Side-chain edits in a minibinder against a DUF1810 domain-containing protein

Target, a DUF1810 domain-containing protein: MAYSNNDLMRFLDAQNKLYLTAFSEIKKGKKETHWMWFIFPQIKGLGSSDNANYYAIANLEEANEFLAHPILGKHLIEISELLLTFKRKSAESIFGDLDARKLRSSMTLFSLVENADPIFQEILDAFFSGETDSLTLSIINSTINKQIEETLS

Starting binder: SKEEFLEILAAAEDERPTTLAEVDAAYRRSNRRLHRARRLNRETGNFTFTAVAVLAALLKIVRRFGRMRERLRA

A model of the two together, with the target as the first chain:
């Protein structure tokens, strides 16, 4: 059996239970329950909790697979479009301070996916003055440099 | 600069090789472009969005031509 198929299943399992709850809370303009890690995933290396590690996206290849997934990609775009309708509120007022930082990290990651939907940059523009998450960029850059060294002979 | 990164990427994206000789040449040129972009990024000391995006795209192109080259050698 291919070992990699289980990586995205963790998101499907969580979203089957809680995506509609997350959508409803954003529709009311306020996150109230715990779903950030699997609705707006971020790159591995930013968090240290069990949930942060379990739901971390390993690299740009997995981010692309997430976004290409007919359910997970659709959900990410749908909830991001809904979130953009609240652009007069701050991300901190919607998510709280910690989860607002996770949102910025997540939108930075997905905006780097080739042919990414423009919504991710639109969220960065609306809520973060277009500023990307420098820690996310640093981690992805480090991963790419390792891959380059493996490719160059 | 941002423009330098985008020019390097555009040159790599314009490669349309079909024969083994053409693919091998495109692979070698794309590796040089990747190395040039990596050096440029390192010299700035910054991990700007454009620099990271271009490096990711160039790596993907290099890997694609590498796979094509191996397929045509078989």
């Amino acid at each position: 059996m291919a070992y990699s198929n289980n990586d995205l299943m963790r998101f499907l399992d969580a979203q089957n239970k809680l995506y509609l709850t997350a959508f409803s809370e954003i529709k009311k303009g306020k996150k109230e329950t715990h779903w950030m890690w699997f609705i707006f995933p971020q790159i591995k290396g930013l968090g240290s909790s069990d949930n942060a590690n379990y739901y971390a996206i390993a690299n740009l290849e997995e981010a692309n697979e997430f976004l290409a997934h007919p359910i997970l990609g659709k959900h990410l775009i749908e909830i991001s479009e809904l979130l953009l309708t609240f652009k007069r509120k701050s991300a901190e007022s919607i998510f709280g301070d910690l989860d607002a930082r996770k949102l910025r990290s997540s939108m930075t990651l997905f905006s780097l996916v080739e042919n990414a939907d423009p919504i991710f940059q639109e969220i960065l523009d609306a809520f973060f003055s277009g500023e990307t998450d420098s820690l996310t960029l640093s981690i992805i850059n480090s991963t790419i440099n390792k891959q380059i060294e493996e490719t160059l002979s | 600069s941002k423009e330098e990164f985008l020019e390097i990427l555009a040159a790599a994206e314009d490669e349309r090789p079909t024969t083994l000789a053409e693919v091998d040449a495109a692979y070698r040129r794309s590796n040089r472009r990747l190395h040039r972009a990596r050096r440029l990024n390192r010299e700035t000391g910054n991990f700007t969005f454009t620099a990271v995006a271009v490096l990711a795209a160039l790596l993907k192109i290099v890997r694609r031509f590498g796979r094509m080259r191996e397929r045509l050698r078989a």

Every structure and binding effect described here is a computed prediction, not a measurement.

1. Might the binder's Asn31→Arg variant be expected to bind the target more poorly than the starting design? Result: No; it should bind far better. On the binder's second helix, Asn31 simply rests against target Leu152. Arginine keeps that contact and adds hydrogen bonds to the backbone of target Thr151 and Leu152, so its long reach and donor groups probably explain the gain. Nearby, binder Leu34 now meets target Leu152 and binder Leu55 meets target Ile148, although binder Arg38 loses its hydrogen bond to target Asn145. This design becomes the baseline, the best so far, on which further edits are made.

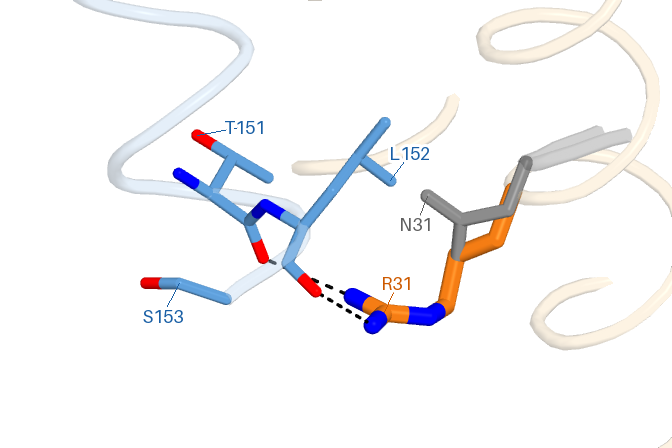
Asn31→Arg, with the old side chain in gray, the new one in orange, and target Thr151, Leu152 and Ser153 in blue. Each close-up shows one of several predicted models, with close polar atoms joined by dashes; the discussion ignores those that don't recur across predictions.

2. How should the Phe49→Met variant rank against the baseline in binding the target? Result: About level, by prediction, so Phe49 stays. On the binder's third helix, the phenylalanine ring lies against target Ser111, Leu112 and Thr132. Methionine gives up Ser111 but keeps the others, suggesting that a long, flexible nonpolar chain can stand in for the ring.

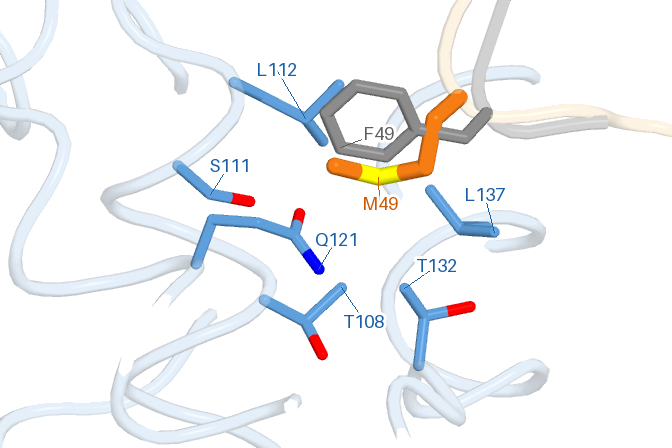
Phe49→Met beside target Ser111, Leu112 and Thr132.

3. Does predicted binding get worse or better with Leu55→Gln? Result: Worse, most likely, and the edit is dropped. At this third-helix position, both side chains touch target Ile148, but a polar amide is presumably a poorer partner for that hydrocarbon. Binder Val52 also loses contact with target Ile140, while binder Arg38 gains packing against target Glu149.

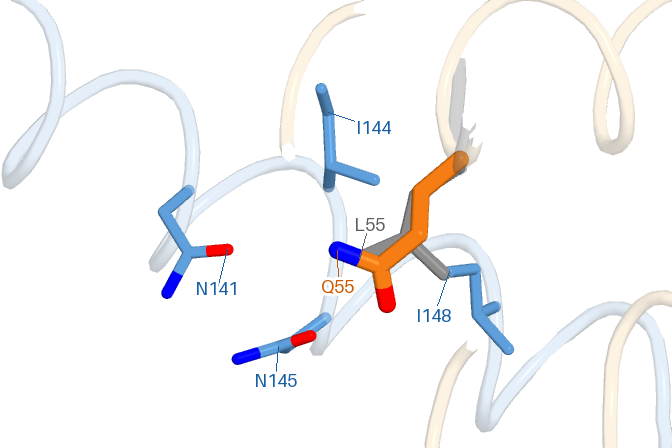
Leu55→Gln with target Asn141, Ile144, Asn145 and Ile148.

4. Is Phe49→Tyr a predicted gain or loss for binding? Result: Seemingly neither, and the baseline stands. Tyrosine preserves the ring's contacts with target Ser111, Leu112 and Thr132, reaches Leu137, and hydrogen-bonds to the side chain and backbone of Ser111. Those bonds may only repay the cost of taking its hydroxyl out of water.

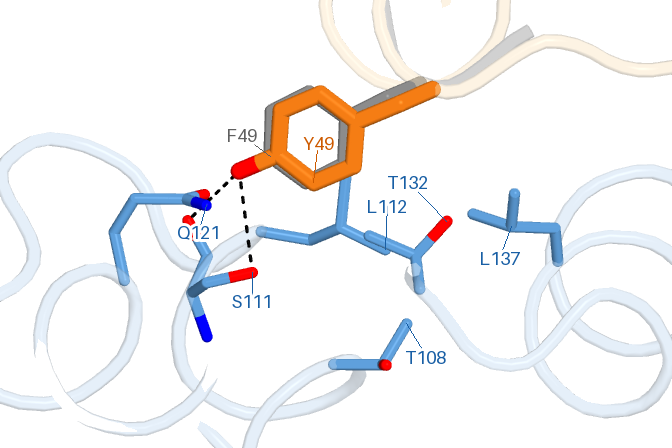
Phe49→Tyr among target Ser111, Leu112, Thr132 and Leu137.

5. Might the Leu55→Ile variant be expected to bind more poorly? Result: Yes, much poorer binding is expected, so Leu55 stays. Leucine sits against target Ile148, whereas isoleucine only grazes Ile144 and Ile148. The hydrogen bonds from binder Arg31 to target Thr151 and from binder Asn41 to target Asn141 also disappear. Since the isomers are similarly nonpolar, shape is the likely cause: branching next to the backbone may fit this helical position badly.

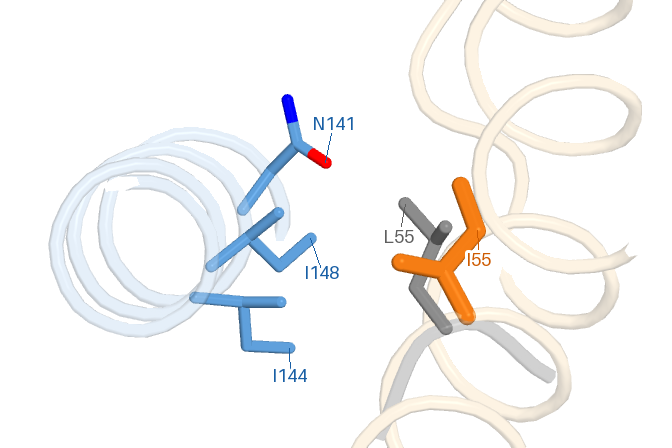
Leu55→Ile near target Asn141, Ile144 and Ile148.

6. How should Leu59→Lys rank against the baseline? Result: Far below it in predicted binding, and the edit is set aside. Leu59, on the binder's third helix, nestles against target Gln147, Ile148 and Thr151. The lysine design cannot be placed reliably on the target, so its contacts are unknown. A plausible reading is that this partly nonpolar patch accommodates a charge poorly.

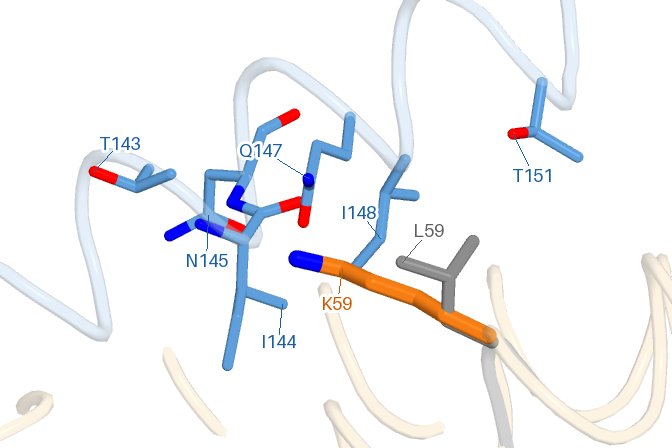
Leu59→Lys laid onto the baseline's pose, with target Gln147, Ile148 and Thr151.

7. Is binding expected to get worse or better with Lys60→Tyr? Result: Much worse, most likely; the baseline is unchanged. Lys60, also on the binder's third helix, forms a salt bridge with Glu114 in a target loop. Neutral tyrosine cannot make that pairing, and its rigid ring may be hard to fit, but there is no trustworthy model of this complex to confirm either idea.

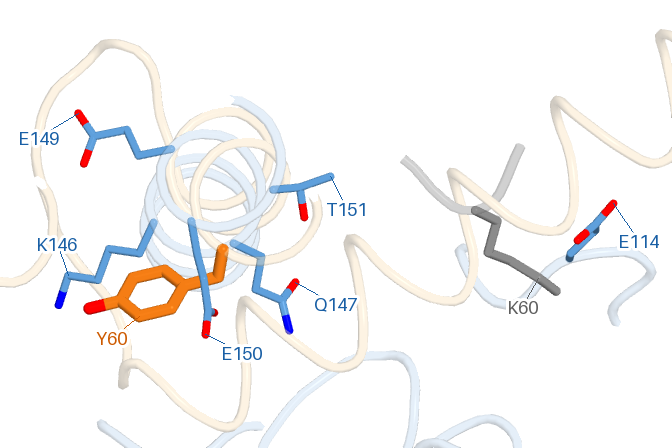
Lys60→Tyr superimposed on the baseline's pose, with target Glu114, Gln147 and Glu150.

8. Is Ala53→Ser a gain or a loss for modelled binding? Result: Seemingly a wash, so Ala53 remains. From the binder's third helix, either residue only brushes target Leu112. With so little contact, an added hydroxyl apparently changes little.

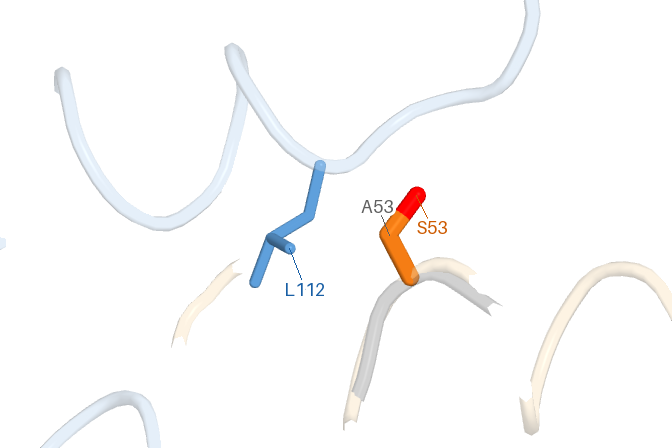
Ala53→Ser next to target Leu112.

9. Might Arg31→Tyr be expected to weaken binding? Result: Yes, far weaker binding is predicted, and Arg31 is kept. Tyrosine still touches target Leu152 and bonds to its backbone, but the bond to target Thr151 is gone. Binder Leu55 also comes away from target Ile148. A hydroxyl on a stiff ring seems unable to bridge neighbouring backbone groups as arginine does.

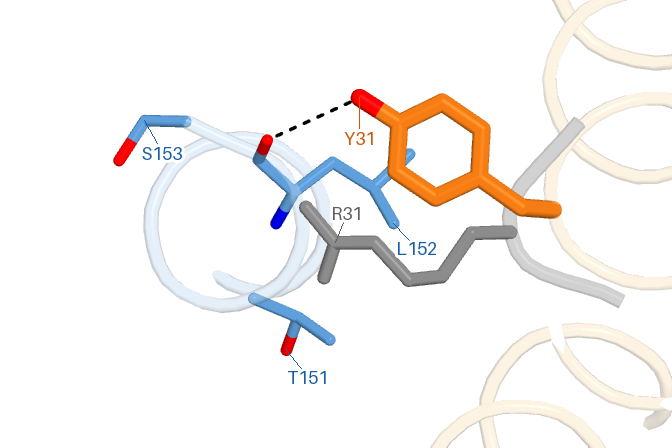
Arg31→Tyr with target Thr151, Leu152 and Ser153.

10. Where should Leu55→Arg rank against the baseline? Result: Roughly level in computed binding, so it is not adopted. Arginine maintains the packing against target Ile148 and adds hydrogen bonds to target Asn141 and Asn145. Losses elsewhere may cancel the benefit: binder Arg38, Asn41 and Val52 give up interactions with target Ile148, Asn141 and Ile140, respectively.

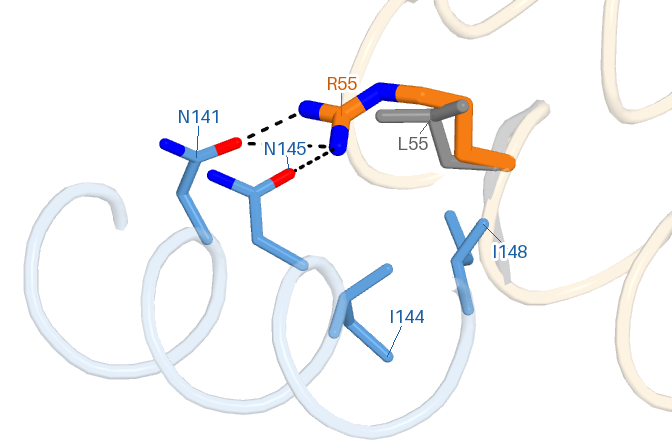
Leu55→Arg alongside target Asn141, Asn145 and Ile148.

11. Does modelled binding get worse or better with Phe49→Thr? Result: Worse, most likely, and Phe49 stays. Threonine retains target Leu112 and Thr132 and trades Ser111 for Leu137. Methionine also lacks the Ser111 contact without penalty, so threonine's smaller, branched shape is a likelier cause than that particular loss.

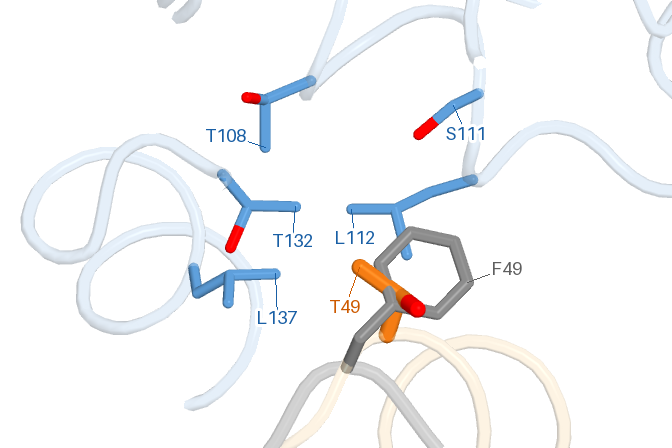
Phe49→Thr near target Ser111, Leu112, Thr132 and Leu137.

12. Is Lys60→Arg an expected gain or loss for binding? Result: Seemingly a gain. Arginine preserves the salt bridge to target Glu114 and also packs against that residue. Its broad, flat charged group probably offers more contact surface than lysine's tip. The baseline now carries both Arg31 and Arg60.

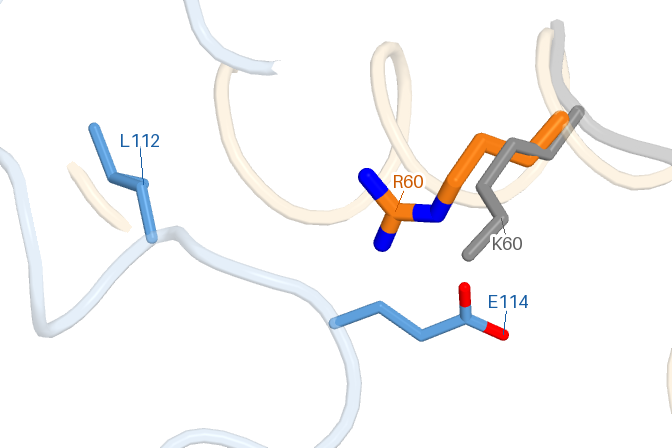
Lys60→Arg with target Leu112 and Glu114.

13. Might the Arg31→Asp variant be expected to bind more poorly? Result: Yes, and by a large predicted margin, so the edit is dropped. Aspartate loses the hydrogen bonds to target Thr151 and Leu152 and scarcely reaches Leu152 at all. Binder Leu34 loses that target residue too. Short and negatively charged, aspartate cannot donate hydrogen bonds to backbone carbonyls, which plausibly accounts for the decline.

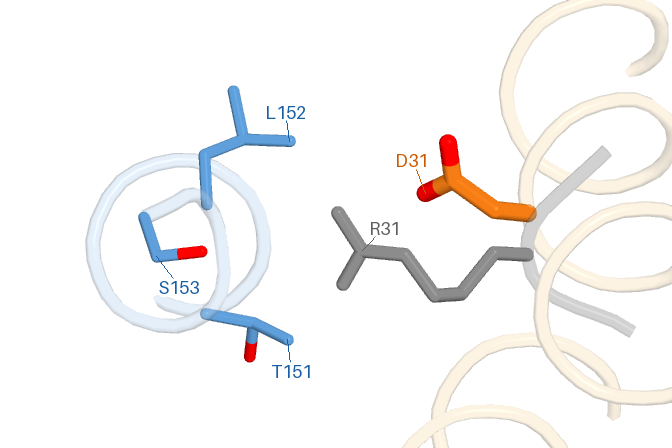
Arg31→Asp beside target Thr151, Leu152 and Ser153.

14. How should Arg63→Glu rank against the baseline? Result: Below it in predicted binding; Arg63 remains. On the binder's third helix, Arg63 forms a salt bridge with target Glu61. The edit puts a negative charge close to that glutamate, presumably turning attraction into repulsion.

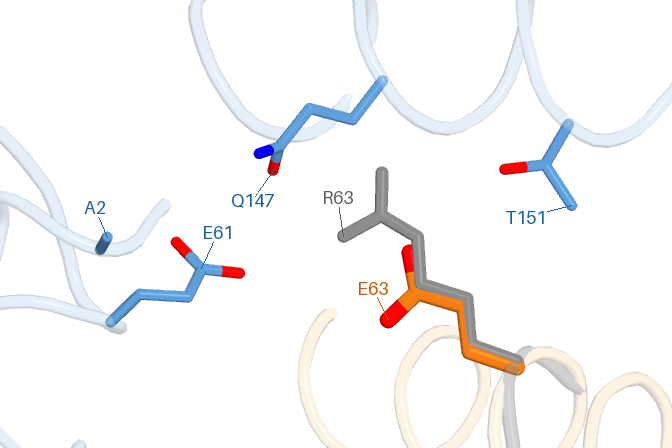
Arg63→Glu with target Glu61, Gln147 and Thr151.

15. Does computed binding get worse or better with Leu34→Arg? Result: Much worse, most likely, and the baseline holds. Leu34, on the binder's second helix, makes nonpolar contact with target Ile148 and Leu152. No dependable bound arrangement emerges for the arginine design, so it is only an inference that a long, charged side chain disrupts this cluster.

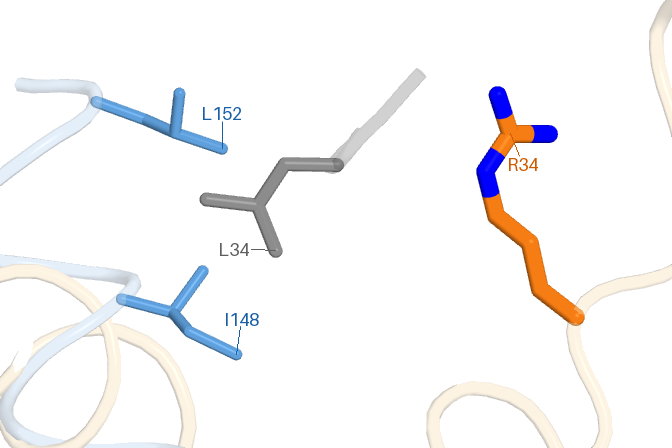
Leu34→Arg overlaid on the baseline's pose, with target Ile148 and Leu152.

16. Is Phe49→Val a gain or a loss for predicted binding? Result: Seemingly a loss, so Phe49 is kept. In the current baseline, the ring spans target Ser111, Leu112, Thr132 and Leu137, while valine reaches only Thr132 and Leu137. Together with the threonine design, this suggests that the position needs size and reach, and that being nonpolar is not enough.

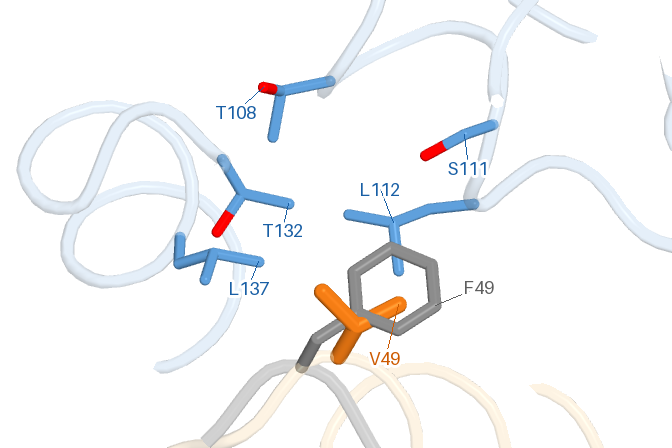
Phe49→Val among target Ser111, Leu112, Thr132 and Leu137.

17. Might the Phe47→Val variant be expected to bind more poorly? Result: No; it should bind better, and Val47 joins the baseline. From a binder loop, Phe47 lies against target Leu137, Ser138 and Asn141. Valine keeps Leu137 and Asn141 but loses Ser138, so the contacts do not explain the improvement. The smaller side chain may simply sit more comfortably in the loop.

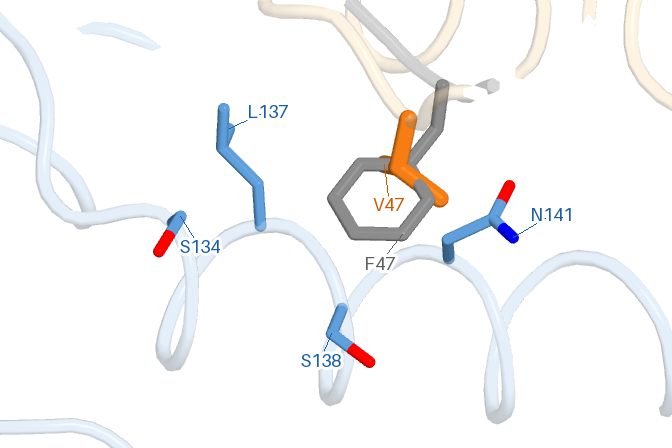
Phe47→Val near target Leu137, Ser138 and Asn141.

18. How should Asn41→Tyr rank against the baseline? Result: Below it in expected binding, so Asn41 stays. At this second-helix position, both side chains hydrogen-bond to target Asn141. With tyrosine, however, binder Val52 loses contact with target Ile140, hinting that the bulky ring disturbs nearby packing.

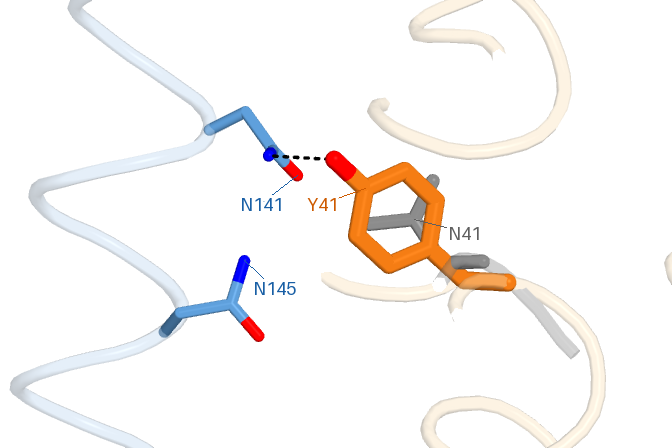
Asn41→Tyr with target Asn141 and Asn145.

The best design overall combines Asn31→Arg, Lys60→Arg and Phe47→Val. It is predicted to bind far better than the start, and its interface is modelled with confidence.

Final binder: SKEEFLEILAAAEDERPTTLAEVDAAYRRSRRRLHRARRLNRETGNVTFTAVAVLAALLRIVRRFGRMRERLRA

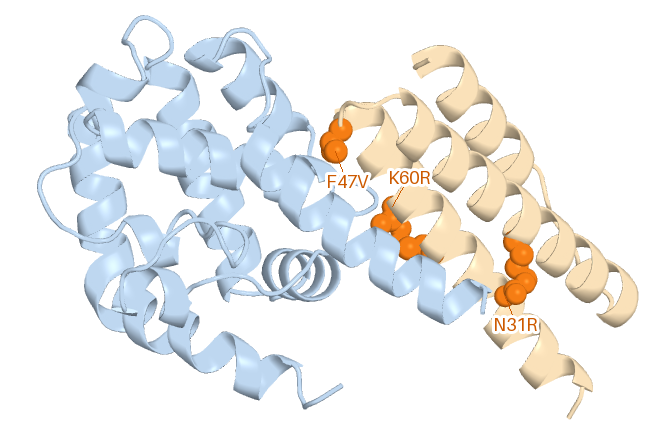
The whole final complex, with the target in pale blue, the binder in pale orange and the side chains that differ from the start as orange spheres.

Against this target, the predictions favor nonpolar packing supported by well-placed hydrogen bonds and positive charges. Binder Leu34, Leu55 and Leu59 gather around target Ile148, and leucine suits each position, although arginine is tolerated at 55. Binder Phe49 and Val52 cover the patch around target Leu112 and Leu137. Position 49 does best with a large side chain such as phenylalanine, tyrosine or methionine, whereas loop position 47 prefers valine to phenylalanine.

Among the polar contacts, the predictions favor binder Arg31 for reaching the backbone of target Thr151 and Leu152, and the compact Asn41 for bonding to target Asn141. Binder Arg60 and Arg63 pair with target Glu114 and Glu61, respectively. Binder Arg38 likewise pairs with target Glu149, though no edit tests it.

On the binder, the predictions argue most strongly against asparagine, tyrosine or aspartate at 31, arginine at 34, isoleucine at 55, lysine at 59 and tyrosine at 60. They also disfavor tyrosine at 41, small branched residues at 49, glutamine at 55 and a negative charge at 63.